Biochemist: The target is bacterial thioredoxin, a small protein that reduces disulfide bonds. Its sequence is: MSAININKNNFENEVLNSDKTVLLDFWASWCAPCRRVVPIVEEIADERRDIKVGKINVDEEPELANKFSIMSIPTLVVMKNGKIVQQVSGARPKNAILEML

The starting design, a 68-residue minibinder, is: QELYFVRVIGRRFDKELDAYVYVGYDDKDIPAVVIVKKLPDSVTIKLYKAKNEKNRKRFEKYRKEIGV

Here is the predicted structure of the unmutated complex.
Amino acid sequence: MSAININKNNFENEVLNSDKTVLLDFWASWCAPCRRVVPIVEEIADERRDIKVGKINVDEEPELANKFSIMSIPTLVVMKNGKIVQQVSGARPKNAILEML
Amino acid sequence: QELYFVRVIGRRFDKELDAYVYVGYDDKDIPAVVIVKKLPDSVTIKLYKAKNEKNRKRFEKYRKEIGV
């Protein structure tokens, strides 16, 4: 199952109201290190049915990027029960991302 | 143009900062400068809104350098 594209219209239902742990990837198409992370989070989405994976394009969703105070991309956010559990910036290997869950 | 917080009217690469500098206006038409620096594993974004004299001068400096 691929990662979900998150926007302002589905953020509450898909992220805040999720029963599952949610992994969010804040990215932009002009961001080269972001492009290295996208396939990794898609792999995680395919492998882990116990979590939800969402991608947020900061050019399309500036209000969501502002809500999370995104000052660097890629930024990965782990949310549980509608709360931020961890937020880290910078591209990283799959094992490091899995450790955040 | 569409740097997620700012309506961009111009940009340039600043060799001293090793970064792209964008000028524009936020959603309340407040002048702004956005500095975008590319690093090996990330891209950082710094936003300076012209709500004080320092940032107003920053905006005018870069606006003139870009030619807008």

Where does it sit?

Structural biologist: A binder strand makes backbone hydrogen bonds with target Met71 and Ile73, beside Trp30, Cys31 and Pro33. Binder loops reach target Arg36, Ala91, Val58 and Pro62. All structures and outcomes here are computed predictions, plausible but unverified by measurement. Each mutant is compared with the template, the best design so far. Swaps are in the binder, and the partners I name are in the target.

Biochemist: How do you rate Phe5 to Val with Leu39 to Pro? Phe5 rests on target Pro62, and Leu39 grazes target Pro33.

Structural biologist: Very harmful, most likely. The mutant has no reliable predicted placement. Proline may disrupt the strand at position 39, but neither swap is isolated.

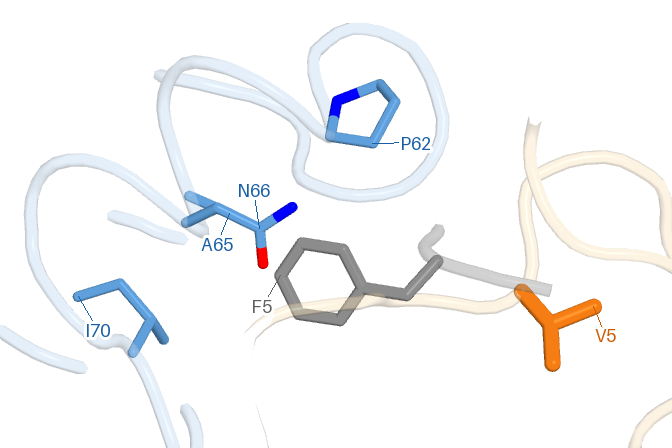
Phe5 to Val near target Pro62, Ala65, Asn66 and Ile70, with the old side chain gray, the new one orange and target residues blue. In every panel, a dashed line is a polar contact in that particular model; the text counts only contacts that most of the models share.

Biochemist: What's the binding outcome of Glu2 to Asn, at a loop position with no steady partner?

Structural biologist: A predicted improvement, making this the template. Asn2 brushes Asp59, while binder Tyr4 leaves Pro62. Removing a negative charge near an acidic target loop probably eases repulsion.

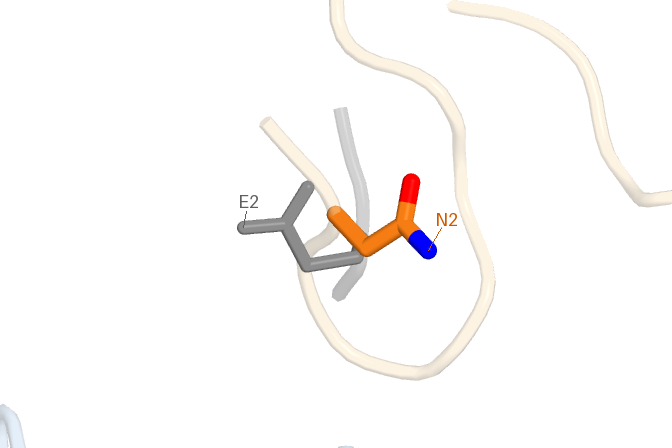
Glu2 to Asn, with no target residue near enough to draw.

Biochemist: Which way does affinity shift with Tyr4 to Met and Ser42 to Val? Tyr4 touches target Val58 and Ala65 and hydrogen-bonds to Asp59 and Ile70. Ser42 skims target Pro33, Ser72, Ile73, Pro74 and Gly90.

Structural biologist: Upward; predicted affinity rises, and both swaps carry forward. Met4 keeps Val58 and the backbone bond to Asp59. Val42 settles against Ser72 and Gly90, and binder Thr44 meets Ser72. Valine may suit the strand better, though either swap could be responsible.

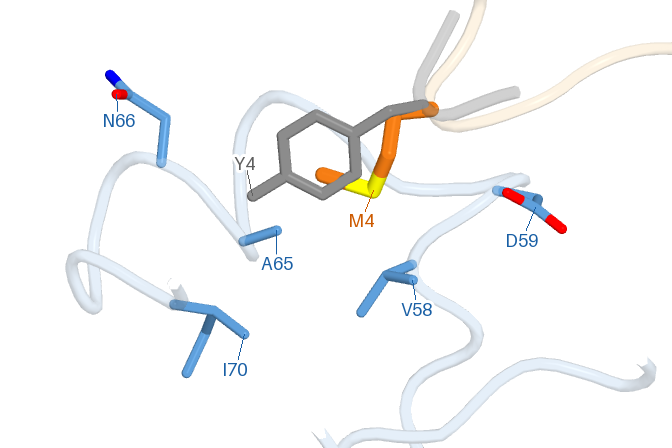
Tyr4 to Met near target Val58, Asp59, Ala65 and Ile70.

Biochemist: Classify Asp41 to Asn: enhancing, neutral or detrimental? This loop aspartate forms a salt bridge with target Arg36 and a backbone bond with Ala91.

Structural biologist: Neutral, by prediction, so the template stays. Asn41 hydrogen-bonds to Arg36 and retains the backbone bond, suggesting that the charge is dispensable.

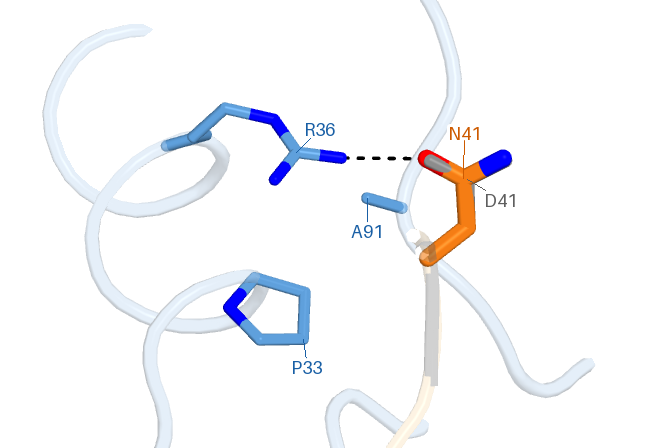
Asp41 to Asn near target Pro33, Arg36 and Ala91.

Biochemist: Rate Val36 to Tyr, at a strand position just reaching target Trp30.

Structural biologist: Harmful, most likely. Tyr36 lies against Trp30, so the contacts don't explain the loss. Perhaps the ring is too bulky here.

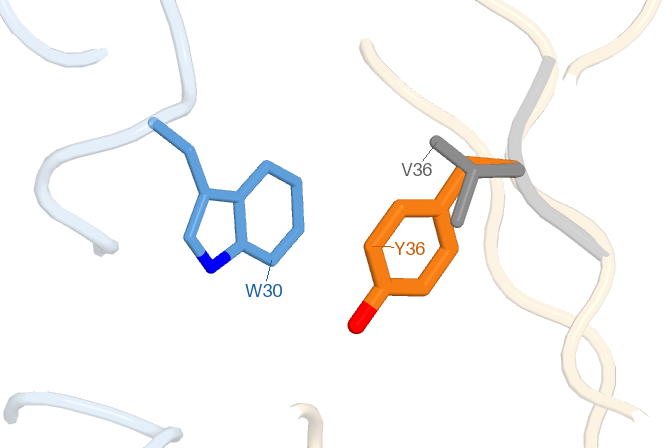
Val36 to Tyr beside target Trp30.

Biochemist: What comes of Asp41 to Arg with Ile45 to Leu? Asp41 pairs with target Arg36. Ile45, on the interface strand, touches target Trp30 and Ile73 and bonds to Met71's backbone.

Structural biologist: A reduction in predicted binding. Both backbone bonds survive, but Arg41 loses the salt bridge and leans on Ala91, while Leu45 loses Ile73. A positive charge near Arg36 or poorer packing could be to blame.

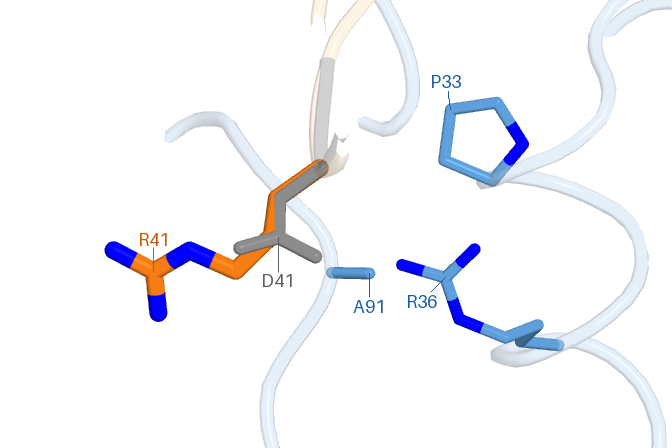
Asp41 to Arg near target Pro33, Arg36 and Ala91.

Biochemist: From those same template contacts, where does affinity go with Asp41 to Glu and Ile45 to Met?

Structural biologist: Downward; it is expected to drop. Glu41 keeps the salt bridge and presses on Ala91, and Met45 adds packing against Met71 and Ser72. Those contacts offer no clear explanation, though longer, flexible side chains may cost more to hold still.

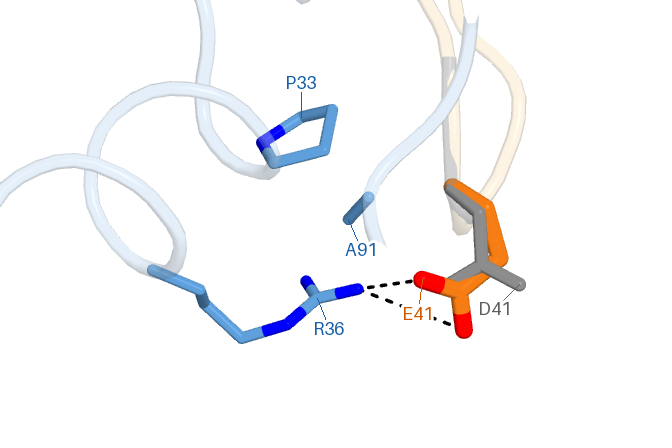
Asp41 to Glu near target Pro33, Arg36 and Ala91.

Biochemist: How would you classify Phe5 to Arg? The template's ring rests against target Glu60 and Pro62.

Structural biologist: Neutral in the predictions, so Phe5 stays. Arg5 touches Pro62, bonds to Glu60's backbone and forms a salt bridge with Glu63. It also approaches target Lys8, whose like charge may cancel those gains.

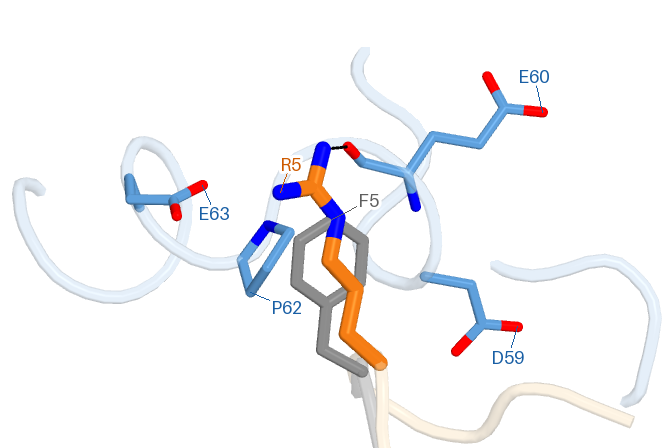
Phe5 to Arg near target Glu60, Pro62 and Glu63.

Biochemist: Rate Met4 to Tyr with Val43 to Ile. Met4 contacts target Val58 and Asp59. Val43 nestles against target Trp30, Cys31 and Pro33, with a backbone bond to Ile73.

Structural biologist: Most likely harmful. Tyr4 trades its position's partners for Ala65 and a bond to Ile70's backbone, while Ile43 keeps valine's contacts. The loss may reflect that trade or crowding at position 43.

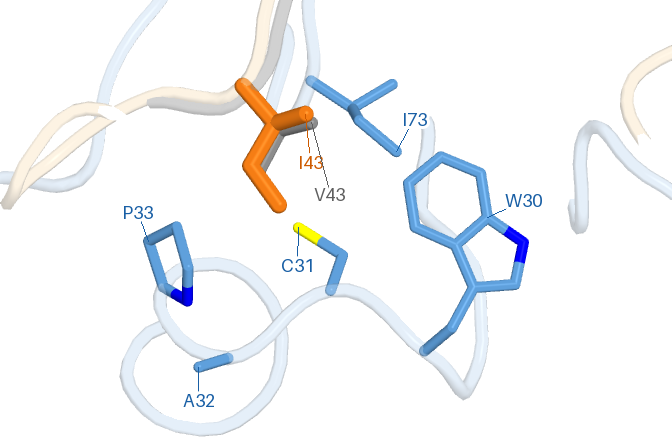
Val43 to Ile near target Trp30, Cys31, Pro33 and Ile73.

Biochemist: What's the outcome of Phe5 to Trp with Val43 to Leu? Phe5 lies on target Glu60 and Pro62, and Val43 on that same Trp30 patch.

Structural biologist: A reduction in computed binding. Trp5 keeps only Pro62, and Leu43 gains no partners. Extra bulk may fit poorly at either position.

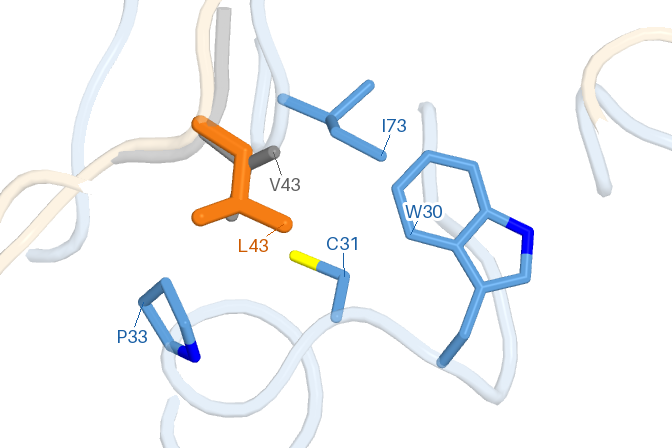
Val43 to Leu near target Trp30, Cys31, Pro33 and Ile73.

Biochemist: Predict the direction for Lys38 to Arg with Asp41 to Asn. Lys38 grazes target Trp30, and Asp41 pairs with target Arg36.

Structural biologist: Neither direction; predicted affinity is about the same, and the template stands. Arg38 has no lasting contact, while Asn41 again bonds to Arg36 and Ala91. The lysine's light touch seems to matter little.

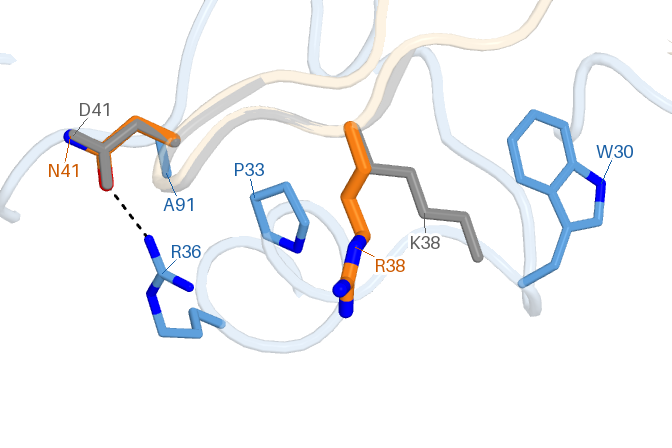
Asp41 to Asn and Lys38 to Arg, with target Trp30, Pro33, Arg36 and Ala91.

Biochemist: Classify Met4 to Tyr with Asp41 to Trp. Met4 meets target Val58 and Asp59, and Asp41 holds target Arg36 and Ala91.

Structural biologist: Detrimental, as modelled. Tyr4 keeps Asp59 and reaches Ala65 and Ile70, but loses Val58. Trp41 keeps the backbone bond yet merely rests against Arg36. Losing either the Val58 packing or the polar pairing could account for it.

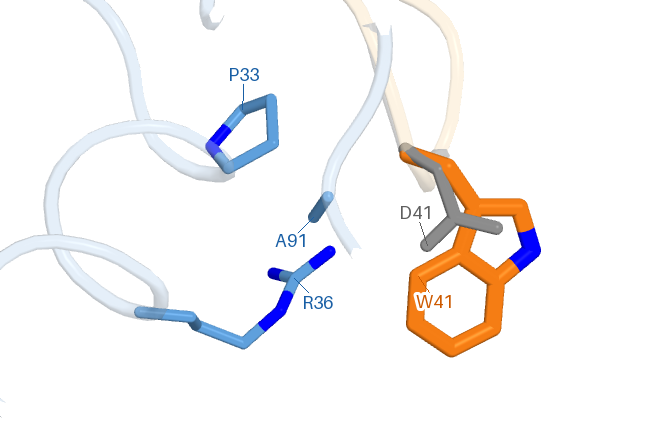
Asp41 to Trp near target Pro33, Arg36 and Ala91.

Biochemist: How do you rate Phe5 to Gly, replacing the ring on target Glu60 and Pro62?

Structural biologist: Beneficial, most likely, and this mutant becomes the template. Gly5 only skims Asp59 and Pro62, so contacts don't explain the gain. Glycine may let the loop settle more comfortably.

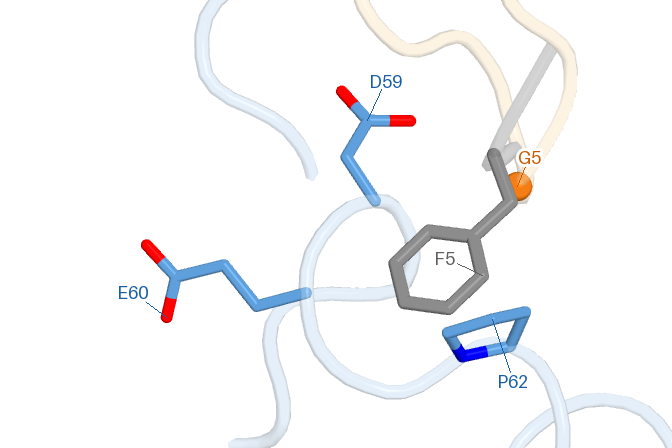
Phe5 to Gly near target Asp59, Glu60 and Pro62.

Biochemist: What follows from Met4 to Ala with Ile45 to Phe? Met4 covers target Val58, and Ile45 sits against target Trp30 and Ile73.

Structural biologist: A predicted reduction in binding. Ala4 keeps the Asp59 bond but loses Val58. Phe45 spreads onto Ile70, Met71 and Ser72, and binder Val42 picks up Ser72. Alanine may be too short, phenylalanine too large, or both.

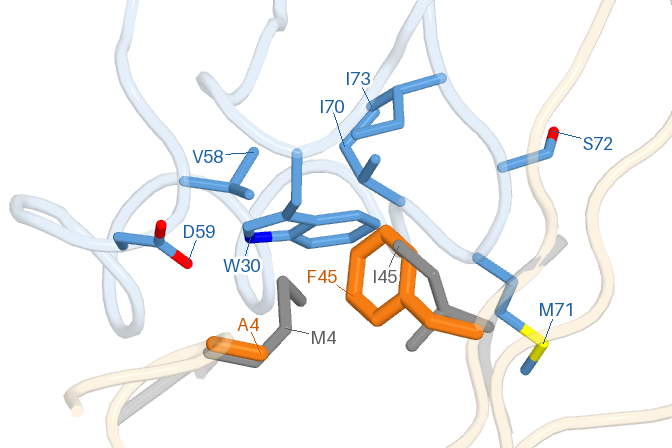
Ile45 to Phe and Met4 to Ala, with target Trp30, Val58, Asp59, Met71 and Ile73.

Biochemist: Which way does affinity move with Asn2 to Glu and Ile45 to Phe? Asn2 brushes target Asp59, and Ile45 has those same partners.

Structural biologist: Sharply downward, by prediction. Glu2 has no stable contact, and Phe45 spreads as before. Restoring the negative charge near Asp59 may compound a poor fit by the ring.

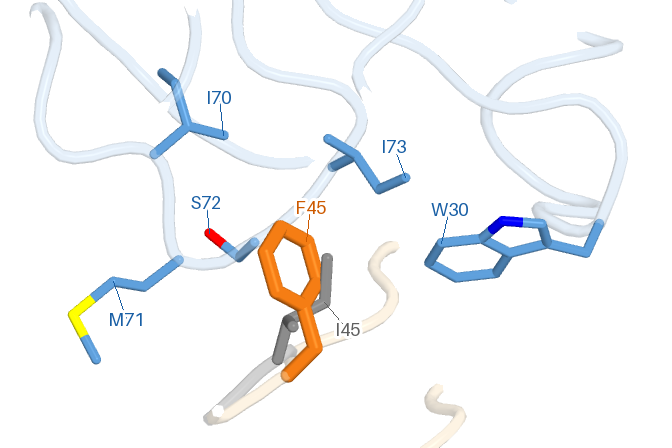
Ile45 to Phe near target Trp30 and Ile70 through Ile73.

Biochemist: Classify Met4 to Tyr with Val42 to Ser. Met4 contacts target Val58 and Asp59, and Val42 rests on target Gly90.

Structural biologist: Strongly detrimental in the predictions. Tyr4 keeps both partners and adds Ala65 and Ile70, but Ser42 makes only glancing contacts, and binder Val43 loses Pro33. The strand may be seated more loosely, although these swaps again come as a pair.

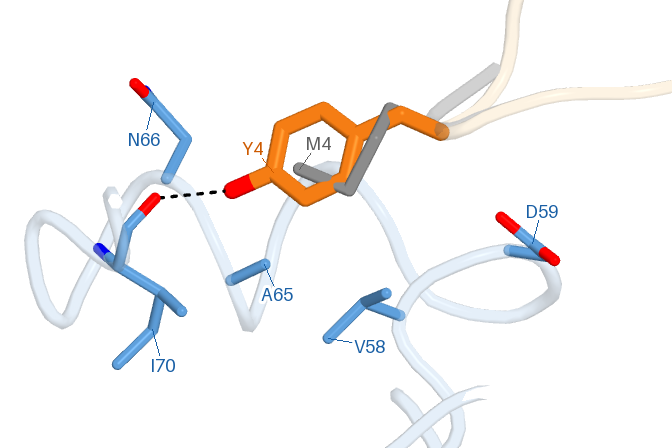
Met4 to Tyr near target Val58, Asp59, Ala65 and Ile70.

Biochemist: Rate Leu3 to Val with Asp27 to Arg. Both are in loops, where Leu3 touches target Trp30 and Asp27 has no steady partner.

Structural biologist: Most likely beneficial, and both enter the template. Val3 keeps Trp30, Arg27 bonds to Glu60's backbone and lies on Pro62, and binder Asn2 settles against Asp59. A positive charge plausibly suits this acidic loop, but its share of the gain isn't isolated.

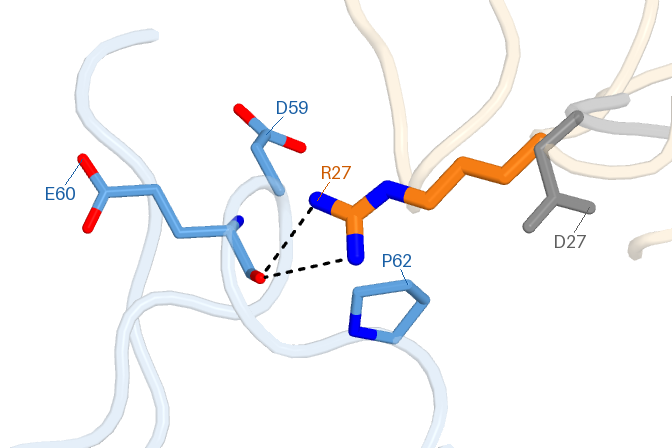
Asp27 to Arg near target Asp59, Glu60 and Pro62.

Biochemist: What's the binding outcome of Ile45 to Trp, where isoleucine touches target Trp30 and Ile73?

Structural biologist: A large predicted reduction. Trp45 adds packing on Ile70, Met71 and Ser72, while binder Asn2 loses a hydrogen bond to Asp59's backbone. The big ring may push the binder out of position.

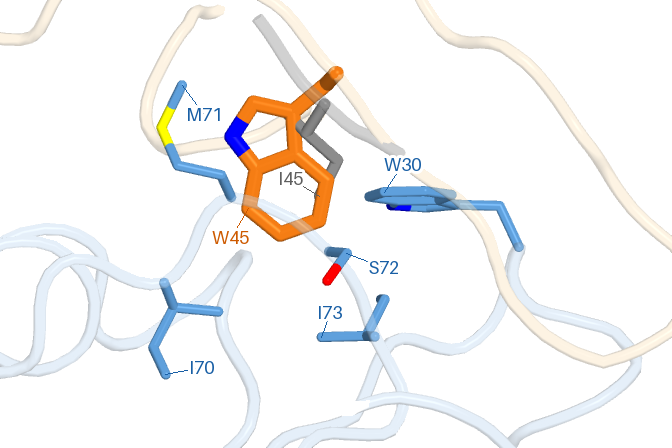
Ile45 to Trp near target Trp30 and Ile70 through Ile73.

Biochemist: Which design ranks best overall?

Structural biologist: The one carrying Asn2, Val3, Met4, Gly5, Arg27 and Val42. It ranks far above the start, with a confidently predicted interface. Its sequence is: QNVMGVRVIGRRFDKELDAYVYVGYDRKDIPAVVIVKKLPDVVTIKLYKAKNEKNRKRFEKYRKEIGV

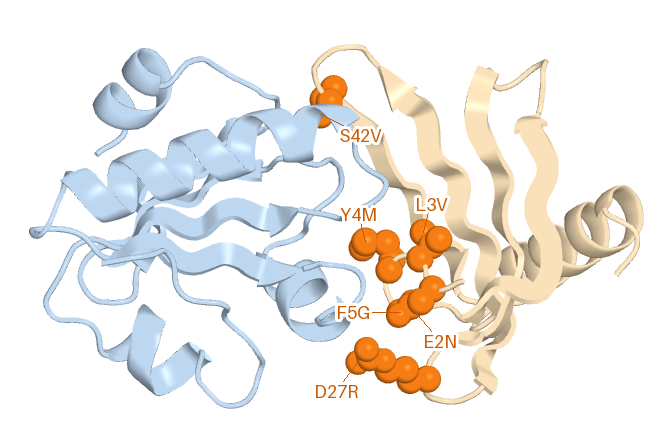
The final complex, with the target pale blue, the binder pale orange and side chains that differ from the start as orange spheres.

Biochemist: What does this target want from a binder?

Structural biologist: The predictions favor a strand whose backbone bonds to target Met71 and Ile73, with compact hydrophobic side chains around target Trp30: binder Val3, Val36, Val43 and Ile45. Nearby, binder Val42 covers target Gly90, and binder Pro40's backbone bonds to target Arg36. Position 41 can be Asp or Asn, either of which engages target Arg36 and Ala91.

Along the target's acidic loop, they favor neutral Asn at binder position 2 and Gly at 5. Met4 against target Val58 and Arg27 against target Glu60 and Pro62 also look suitable, though their support, like that for Val3 and Val42, comes from paired swaps.

They disfavor Glu at binder position 2, Tyr at 36 and especially Trp at 45. Paired swaps also cast doubt on Tyr at 4, Pro at 39, larger residues at 41 and 43, and other replacements for Ile45. Around target Trp30, a snug fit appears to matter more than touching more residues.